# A helical minibinder against the ribonuclease VapC

A phenylalanine sits beside a leucine near the end of a helix in the bacterial ribonuclease VapC, the target of this study. The surrounding site mixes further hydrophobic residues with acidic and basic ones.

The target sequence is: MITAVDTNVVLDLFLGESPFHAESRDKLVEAYDAGAIVICDIVYAELVPRFGDRAALDGALRELNAVVSPIDTGIAYEAGLRWTRYRRSGGTRERILPDFLIGAHAIASADRFLTRDRRFFASYFPDLTMA

The starting design, a minibinder of 74 residues, is: EKKSLKFIILSLRFYLKLNAIIRKLKKYLNTSEEAAGLSEEEKKEIVSGVAKILDGAEAKYNAYLDREEEKEKQ

This is the structural model for those sequences.
């Protein structure tokens, strides 16, 4: 089983002041035991400022056997289609496109998706299995 | 922050090893001839009993890590 993981869940585990630490750790360890963990390039980039250096970030991901899986133009196009629907339905959140890229990547690259923003992803990715 | 990350990783690494023990126990109980006569409820009870002991081991290891983290703040 392949689990795609969102930025917030990774941060919950590795930045130990999160009130969600225990919940996110349990879910990540379940995903680790069930098979592979993947993150996309956007998630990797979002993690960078929260770690002291690249060695710290890469080391933390290695502990989870997490693989960085790239976003291709097929994924990007699908993200753009869903982002268009969001805007046509009245969505006004700035900087929401990264979330659409992350969700489209999860659809293409994994069996399920692990995030704390379950309501947003259920709304715009009803075809995505939530972990 | 950097010191916290070091100890979070050590704690995670230990926790992963303990979960591997539970996973191996579950596999053994579900595939071995010696456990074939156990009910699903009996298997759950065995796993739960071992998990409780491992919770204690985790607590002791995390206490050790807390002492090491405090030493590095000196």
């Amino acid at each position: 089983m392949i689990t795609a993981v969102d930025t917030n869940v990774v941060l919950d585990l590795f930045l130990g002041e999160s009130p969600f630490h225990a919940e996110s750790r349990d879910k990540l360890v379940e995903a680790y035991d069930a098979g592979a963990i993947v993150i996309c390039d956007i998630v990797y980039a979002e993690l960078v400022p929260r770690f002291g250096d690249r060695a710290a970030l890469d080391g933390a991901l290695r502990e989870l056997n997490a693989v960085v899986s790239p976003i291709d133009t097929g994924i990007a196009y699908e993200a753009g289609l869903r982002w268009t629907r969001y805007r046509r339905s009245g969505g006004t959140r700035e900087r929401i496109l990264p979330d659409f890229l992350i969700g489209a990547h999860a659809i293409a690259s994994a069996d399920r998706f692990l995030t704390r923003d379950r309501r947003f992803f259920a709304s715009y990715f009803p075809d995505l299995t939530m972990a | 922050e950097k010191k916290s990350l070091k100890f979070i990783i050590l704690s995670l690494r230990f926790y992963l090893k303990l979960n591997a023990i539970i996973r191996k126990l579950k596999k053994y109980l579900n595939t071995s001839e010696e456990a074939a006569g156990l009910s699903e409820e009996e298997k759950k009870e065995i796993v739960s009993g071992v998990a409780k002991i491992l919770d204690g081991a985790e607590a002791k290891y995390n206490a050790y890590l807390d002492r090491e983290e405090e030493k590095e703040k000196q």

Nothing here is measured in a laboratory: every structure and every outcome is computed. Each trial edits the binder and is compared with the incumbent, the best design up to that point.

## The first helix and its hydrophobic contacts

The first trial combines E1Q, at the binder's N-terminus, with L16I, in its first helix. Neither original residue has an assignable partner, because the starting design cannot be placed reliably on the target. Binding-wise, the variant is predicted to be greatly improved, and it becomes the incumbent, carrying both edits forward. I16 rests against target V29 and Y32, while Q1 makes no lasting contact. The branched isoleucine may suit this hydrophobic patch, although the trial does not separate the two edits.

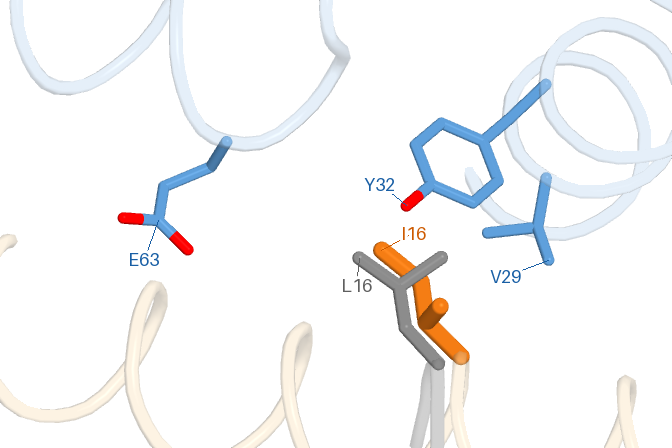
L16I near target V29, Y32 and E63, with the old side chain gray, the new one orange and target residues blue. Throughout, dashed lines are the polar contacts of just the one model drawn; the text follows the consensus of the predictions, so the two can differ.

Next under evaluation are L5I and I9Y. Binder L5 lies against target F14 and F51, and binder I9 against target E63. The result is a far looser predicted binder than the incumbent, with no dependable placement. Branching close to the backbone at position 5, or a bulky ring at position 9, could each spoil the fit.

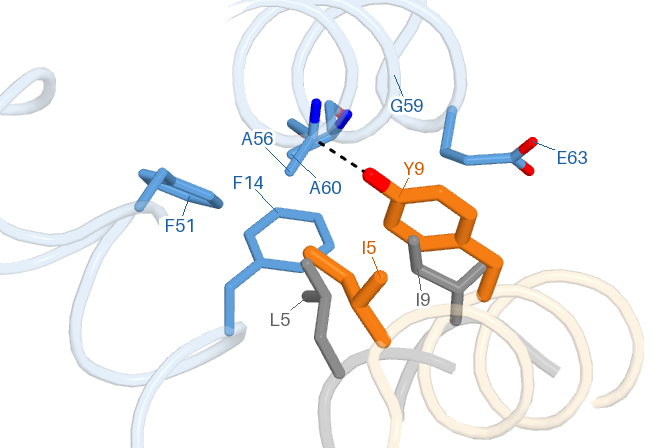
L5I and I9Y near target F14, F51, A60 and E63.

S11R and R13E follow. Binder S11 has no regular partner, whereas R13 leans on target E63 and forms a salt bridge with it. The modelled complex holds together far less tightly than the incumbent's and has no well-defined arrangement. A glutamate facing E63 would turn attraction into repulsion, a likely cause, though S11R may contribute.

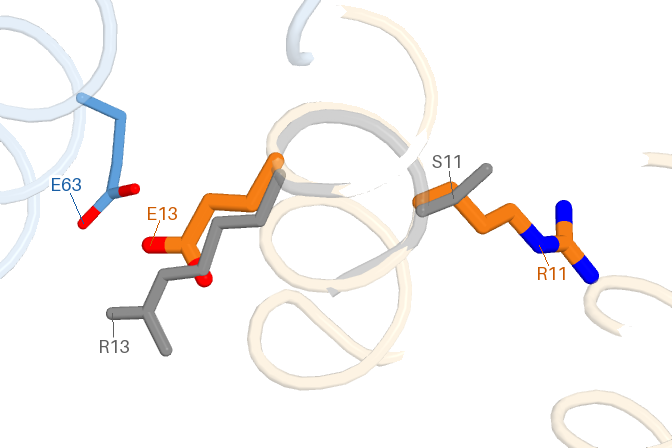
S11R and R13E with target E63, the variant laid onto the earlier design's pose.

L5M changes only the binder leucine that meets target F14 and F51. After this edit, the binder is expected to lose affinity. Methionine reaches the same aromatic rings, but binder R13 no longer lies closely against target E63. The more flexible side chain may fill the space less snugly than leucine.

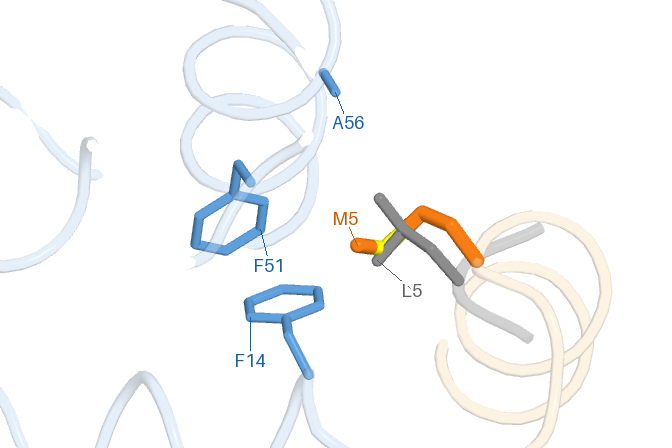
L5M near target F14, F51 and A56.

The next trial pairs K2I with L12E. Binder K2, in the N-terminal loop, touches target E17, and L12 sits against target L13 and F14. In the prediction, the pair hurts binding badly, leaving the binder's position uncertain. Placing a carboxylate against hydrophobic side chains is probably costly, and removing the positive charge near E17 may add to the damage.

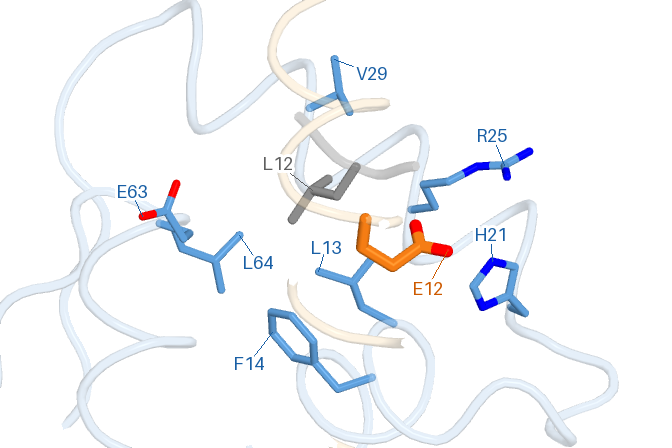
L12E near target L13, F14, V29 and L64.

## The acidic contacts and their neighbours

R23L replaces a binder arginine that both rests on target D33 and forms a salt bridge with it. The computed verdict is that binding deteriorates. Leucine still touches D33 but cannot pair with its charge, which suggests that contact alone is insufficient here.

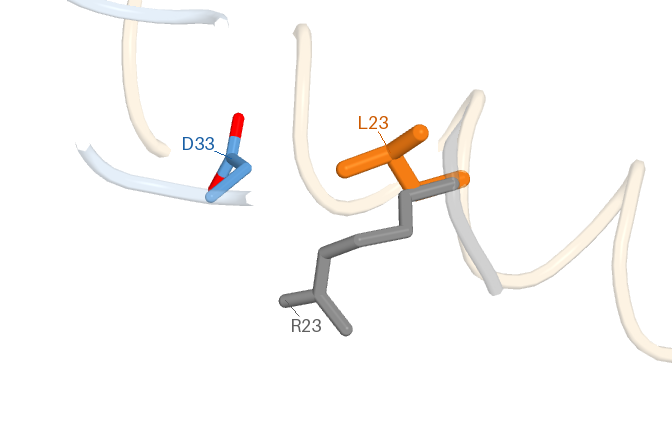
R23L beside target D33.

R13Q, made alone, exchanges the binder's salt-bridge partner for target E63 for a neutral amide. Predicted binding is severely impaired, and the variant finds no reliable position on the target. Since glutamine introduces no repelling charge, losing the arginine's charge and reach appears to be damaging in itself.

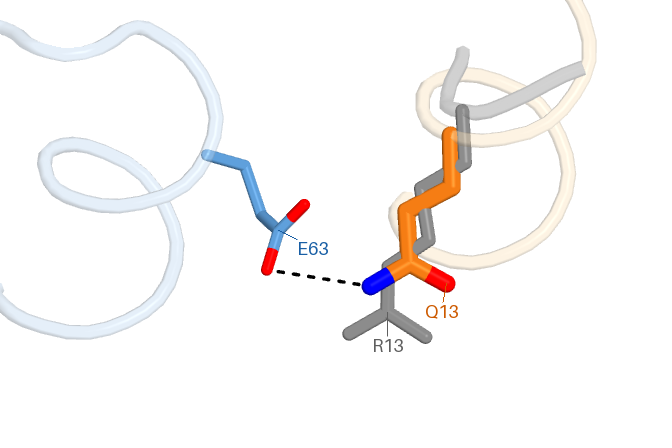
R13Q beside target E63.

I9L and I16V are evaluated together, altering the binder isoleucines that lie against target E63 and against target V29 and Y32, respectively. The resulting binder is expected to be much looser than the incumbent, and its placement is unresolved. Both edits preserve hydrophobicity, so shape or size probably matters at one or both positions: leucine moves the branch point, and valine is a carbon smaller.

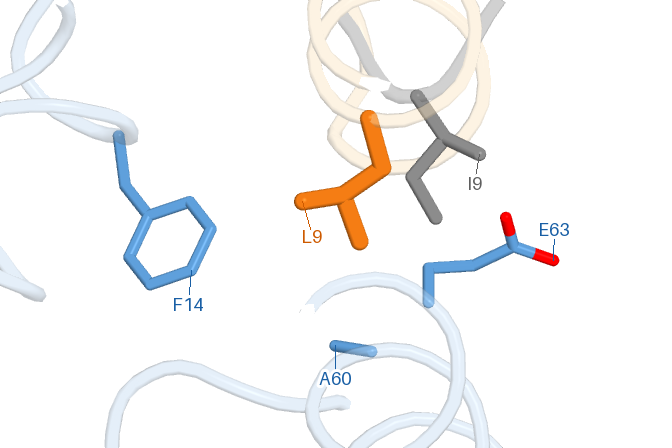
I9L near target F14, A60 and E63.

R23Q puts a polar, uncharged side chain where the binder's arginine pairs with target D33. The complex is predicted to be less tight than the incumbent's. Glutamine only grazes D33 and forms no salt bridge. As with leucine, a shorter, neutral residue seems a poor substitute.

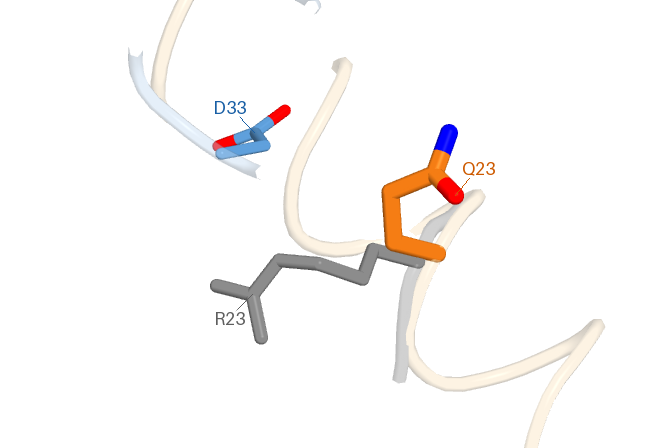
R23Q beside target D33.

## The target helix from R25 to D33 and the hydrophobic centre

E58A removes a glutamate in the binder's second helix that forms a salt bridge with target R25. After the edit, the binder shows a computed gain in affinity, and this variant becomes the incumbent.

A58 has no persistent target contact, but the first helix adjusts. Binder Y15 gains a hydrogen bond to target R25, giving up one to target D26 along with its contact with target V29. Binder L12 now reaches target L64, while R13 loses its close packing against target E63 but keeps the salt bridge. Releasing R25 may let the first helix settle more favorably, so a salt bridge is not necessarily an asset.

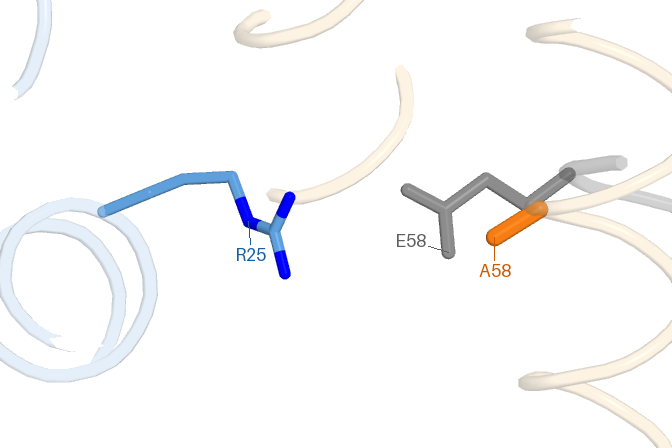
E58A beside target R25.

L5M returns, now with L12I. Binder L5 meets target F14 and F51, and L12 meets target L13, F14 and L64. The combination appears to hurt modelled binding greatly. M5 keeps the leucine's partners, whereas I12 keeps L13 and F14 but loses L64. Isoleucine may lack the necessary reach, though L5M was already unfavorable alone and the loss cannot be assigned to L12I only.

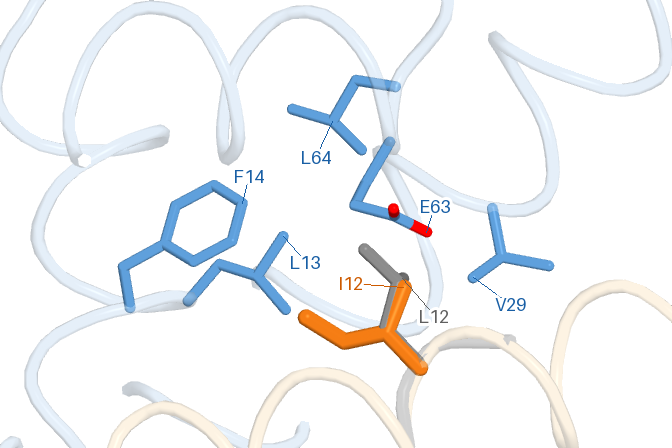
L12I near target L13, F14 and L64.

N19K lengthens a first-helix binder residue that touches target V29 and gives it a positive charge. The prediction is that binding improves, and the edit is carried into a new incumbent. K19 retains V29 and extends to target E30 and D33. Its hydrocarbon stem plausibly suits the valine while its amine benefits from the acidic surroundings, although no salt bridge is seen.

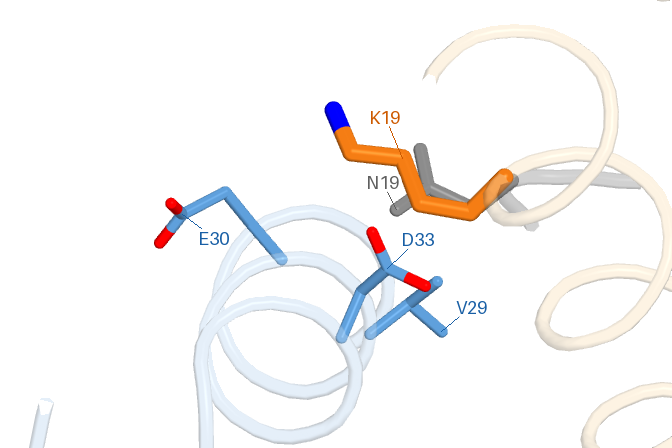
N19K near target V29, E30 and D33.

## The charged contacts at D33, E63 and E17

R23K retains the positive charge of the binder arginine paired with target D33. Predicted binding is impaired. Yet lysine keeps both the contact and the salt bridge, and adds a hydrogen bond to the backbone of D33, so the contacts do not explain the loss. Taken with the leucine and glutamine variants, this suggests a preference for arginine itself, perhaps for its length and broad guanidinium group.

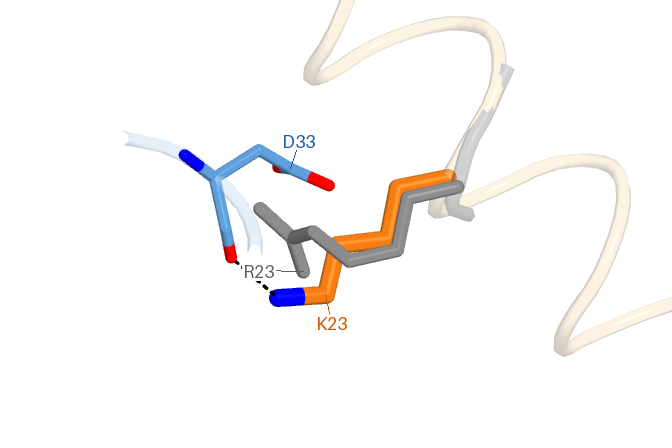
R23K beside target D33.

R13Q is evaluated again, on an incumbent that now carries A58 and K19 and whose R13 still bridges to target E63. The variant is a far looser computed binder. Q13 forms a hydrogen bond to the backbone of target L13 instead, and binder K2 loses touch with target E17. The binder apparently shifts without its link to E63, and the new hydrogen bond does not compensate.

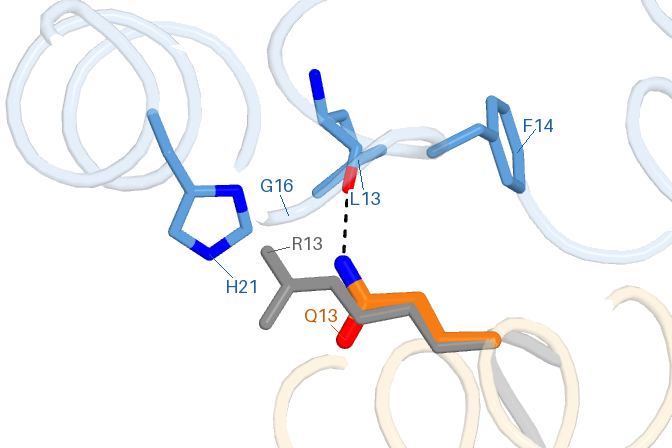
R13Q near target L13, F14, G16 and H21, the old binder laid onto the new pose.

K2R alters the binder's loop lysine that touches target E17. The complex is expected to be about as tight as before, and the incumbent stays. Arginine keeps E17 and also reaches target L15, to no evident benefit. Either long, basic side chain seems to serve at this edge of the interface.

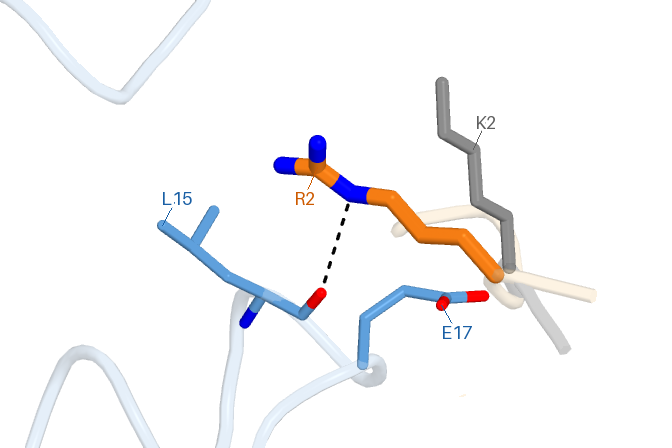
K2R near target L15 and E17.

## The surface around V29

I16L restores the starting residue where the binder's isoleucine meets target V29 and Y32, and T31D changes a first-helix threonine with no sustained target contact. After these edits, the binder shows a large predicted loss in affinity. L16 touches the same partners and D31 has no steady contact, so the contacts offer no explanation. A preference for isoleucine at position 16 would agree with the earlier trials, but aspartate might also destabilize the helix, and position 16 is never varied alone.

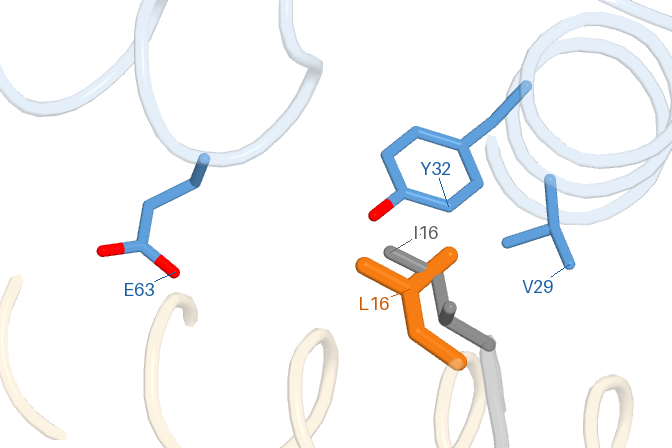
I16L near target V29, Y32 and E63.

Q1I is combined with Y15W. Binder Q1 has no consistent partner, while Y15, in the current incumbent, hydrogen-bonds to target R25 and lies against R25 and V29. The pair seems to hurt computed binding. W15 keeps the packing but loses the hydrogen bond, and I1 touches target L15 while binder K2 loses target E17. Either the missing tyrosine hydroxyl or the disturbed N-terminus could be responsible.

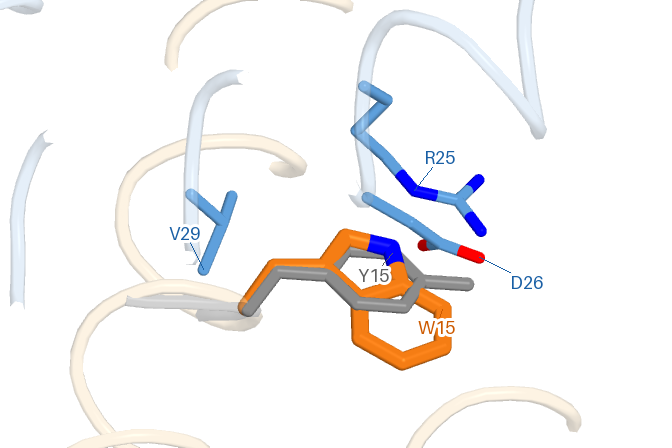
Y15W near target R25, D26 and V29.

## What the target favors

The best design overall carries E1Q, L16I, N19K and E58A. It is predicted to bind far better than the starting design, with a confidently modelled interface.

Its sequence is: QKKSLKFIILSLRFYIKLKAIIRKLKKYLNTSEEAAGLSEEEKKEIVSGVAKILDGAAAKYNAYLDREEEKEKQ

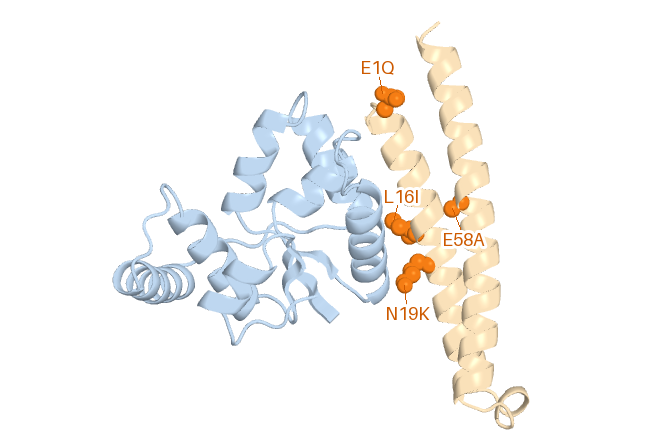
The final complex, with the target pale blue, the binder pale orange and side chains that differ from the start as orange spheres.

The predictions favor a single binder helix with a closely fitted hydrophobic face. Binder L5 covers target F14 and F51, I8 and L12 meet target L13 and F14, and L12 also reaches target L64. Binder I9 lies against target E63, and I16 against target V29 and Y32. Leucine is preferred to methionine at position 5. The evidence at positions 9, 12 and 16 comes from paired edits, and position 8 is untested.

Around this face, the predictions favor positive side chains opposite the target's acids: arginine at binder position 13 for E63, arginine at 23 for D33, lysine at 19 beside E30 and D33, and either residue at 2 for E17. Target R25 appears better served by binder Y15, with alanine at 58, than by a salt bridge from the second helix.

They argue against replacing either R13 or R23, against restoring the glutamate at 58 and, more tentatively, against placing charge on the hydrophobic face or exchanging its residues for others that merely look similar.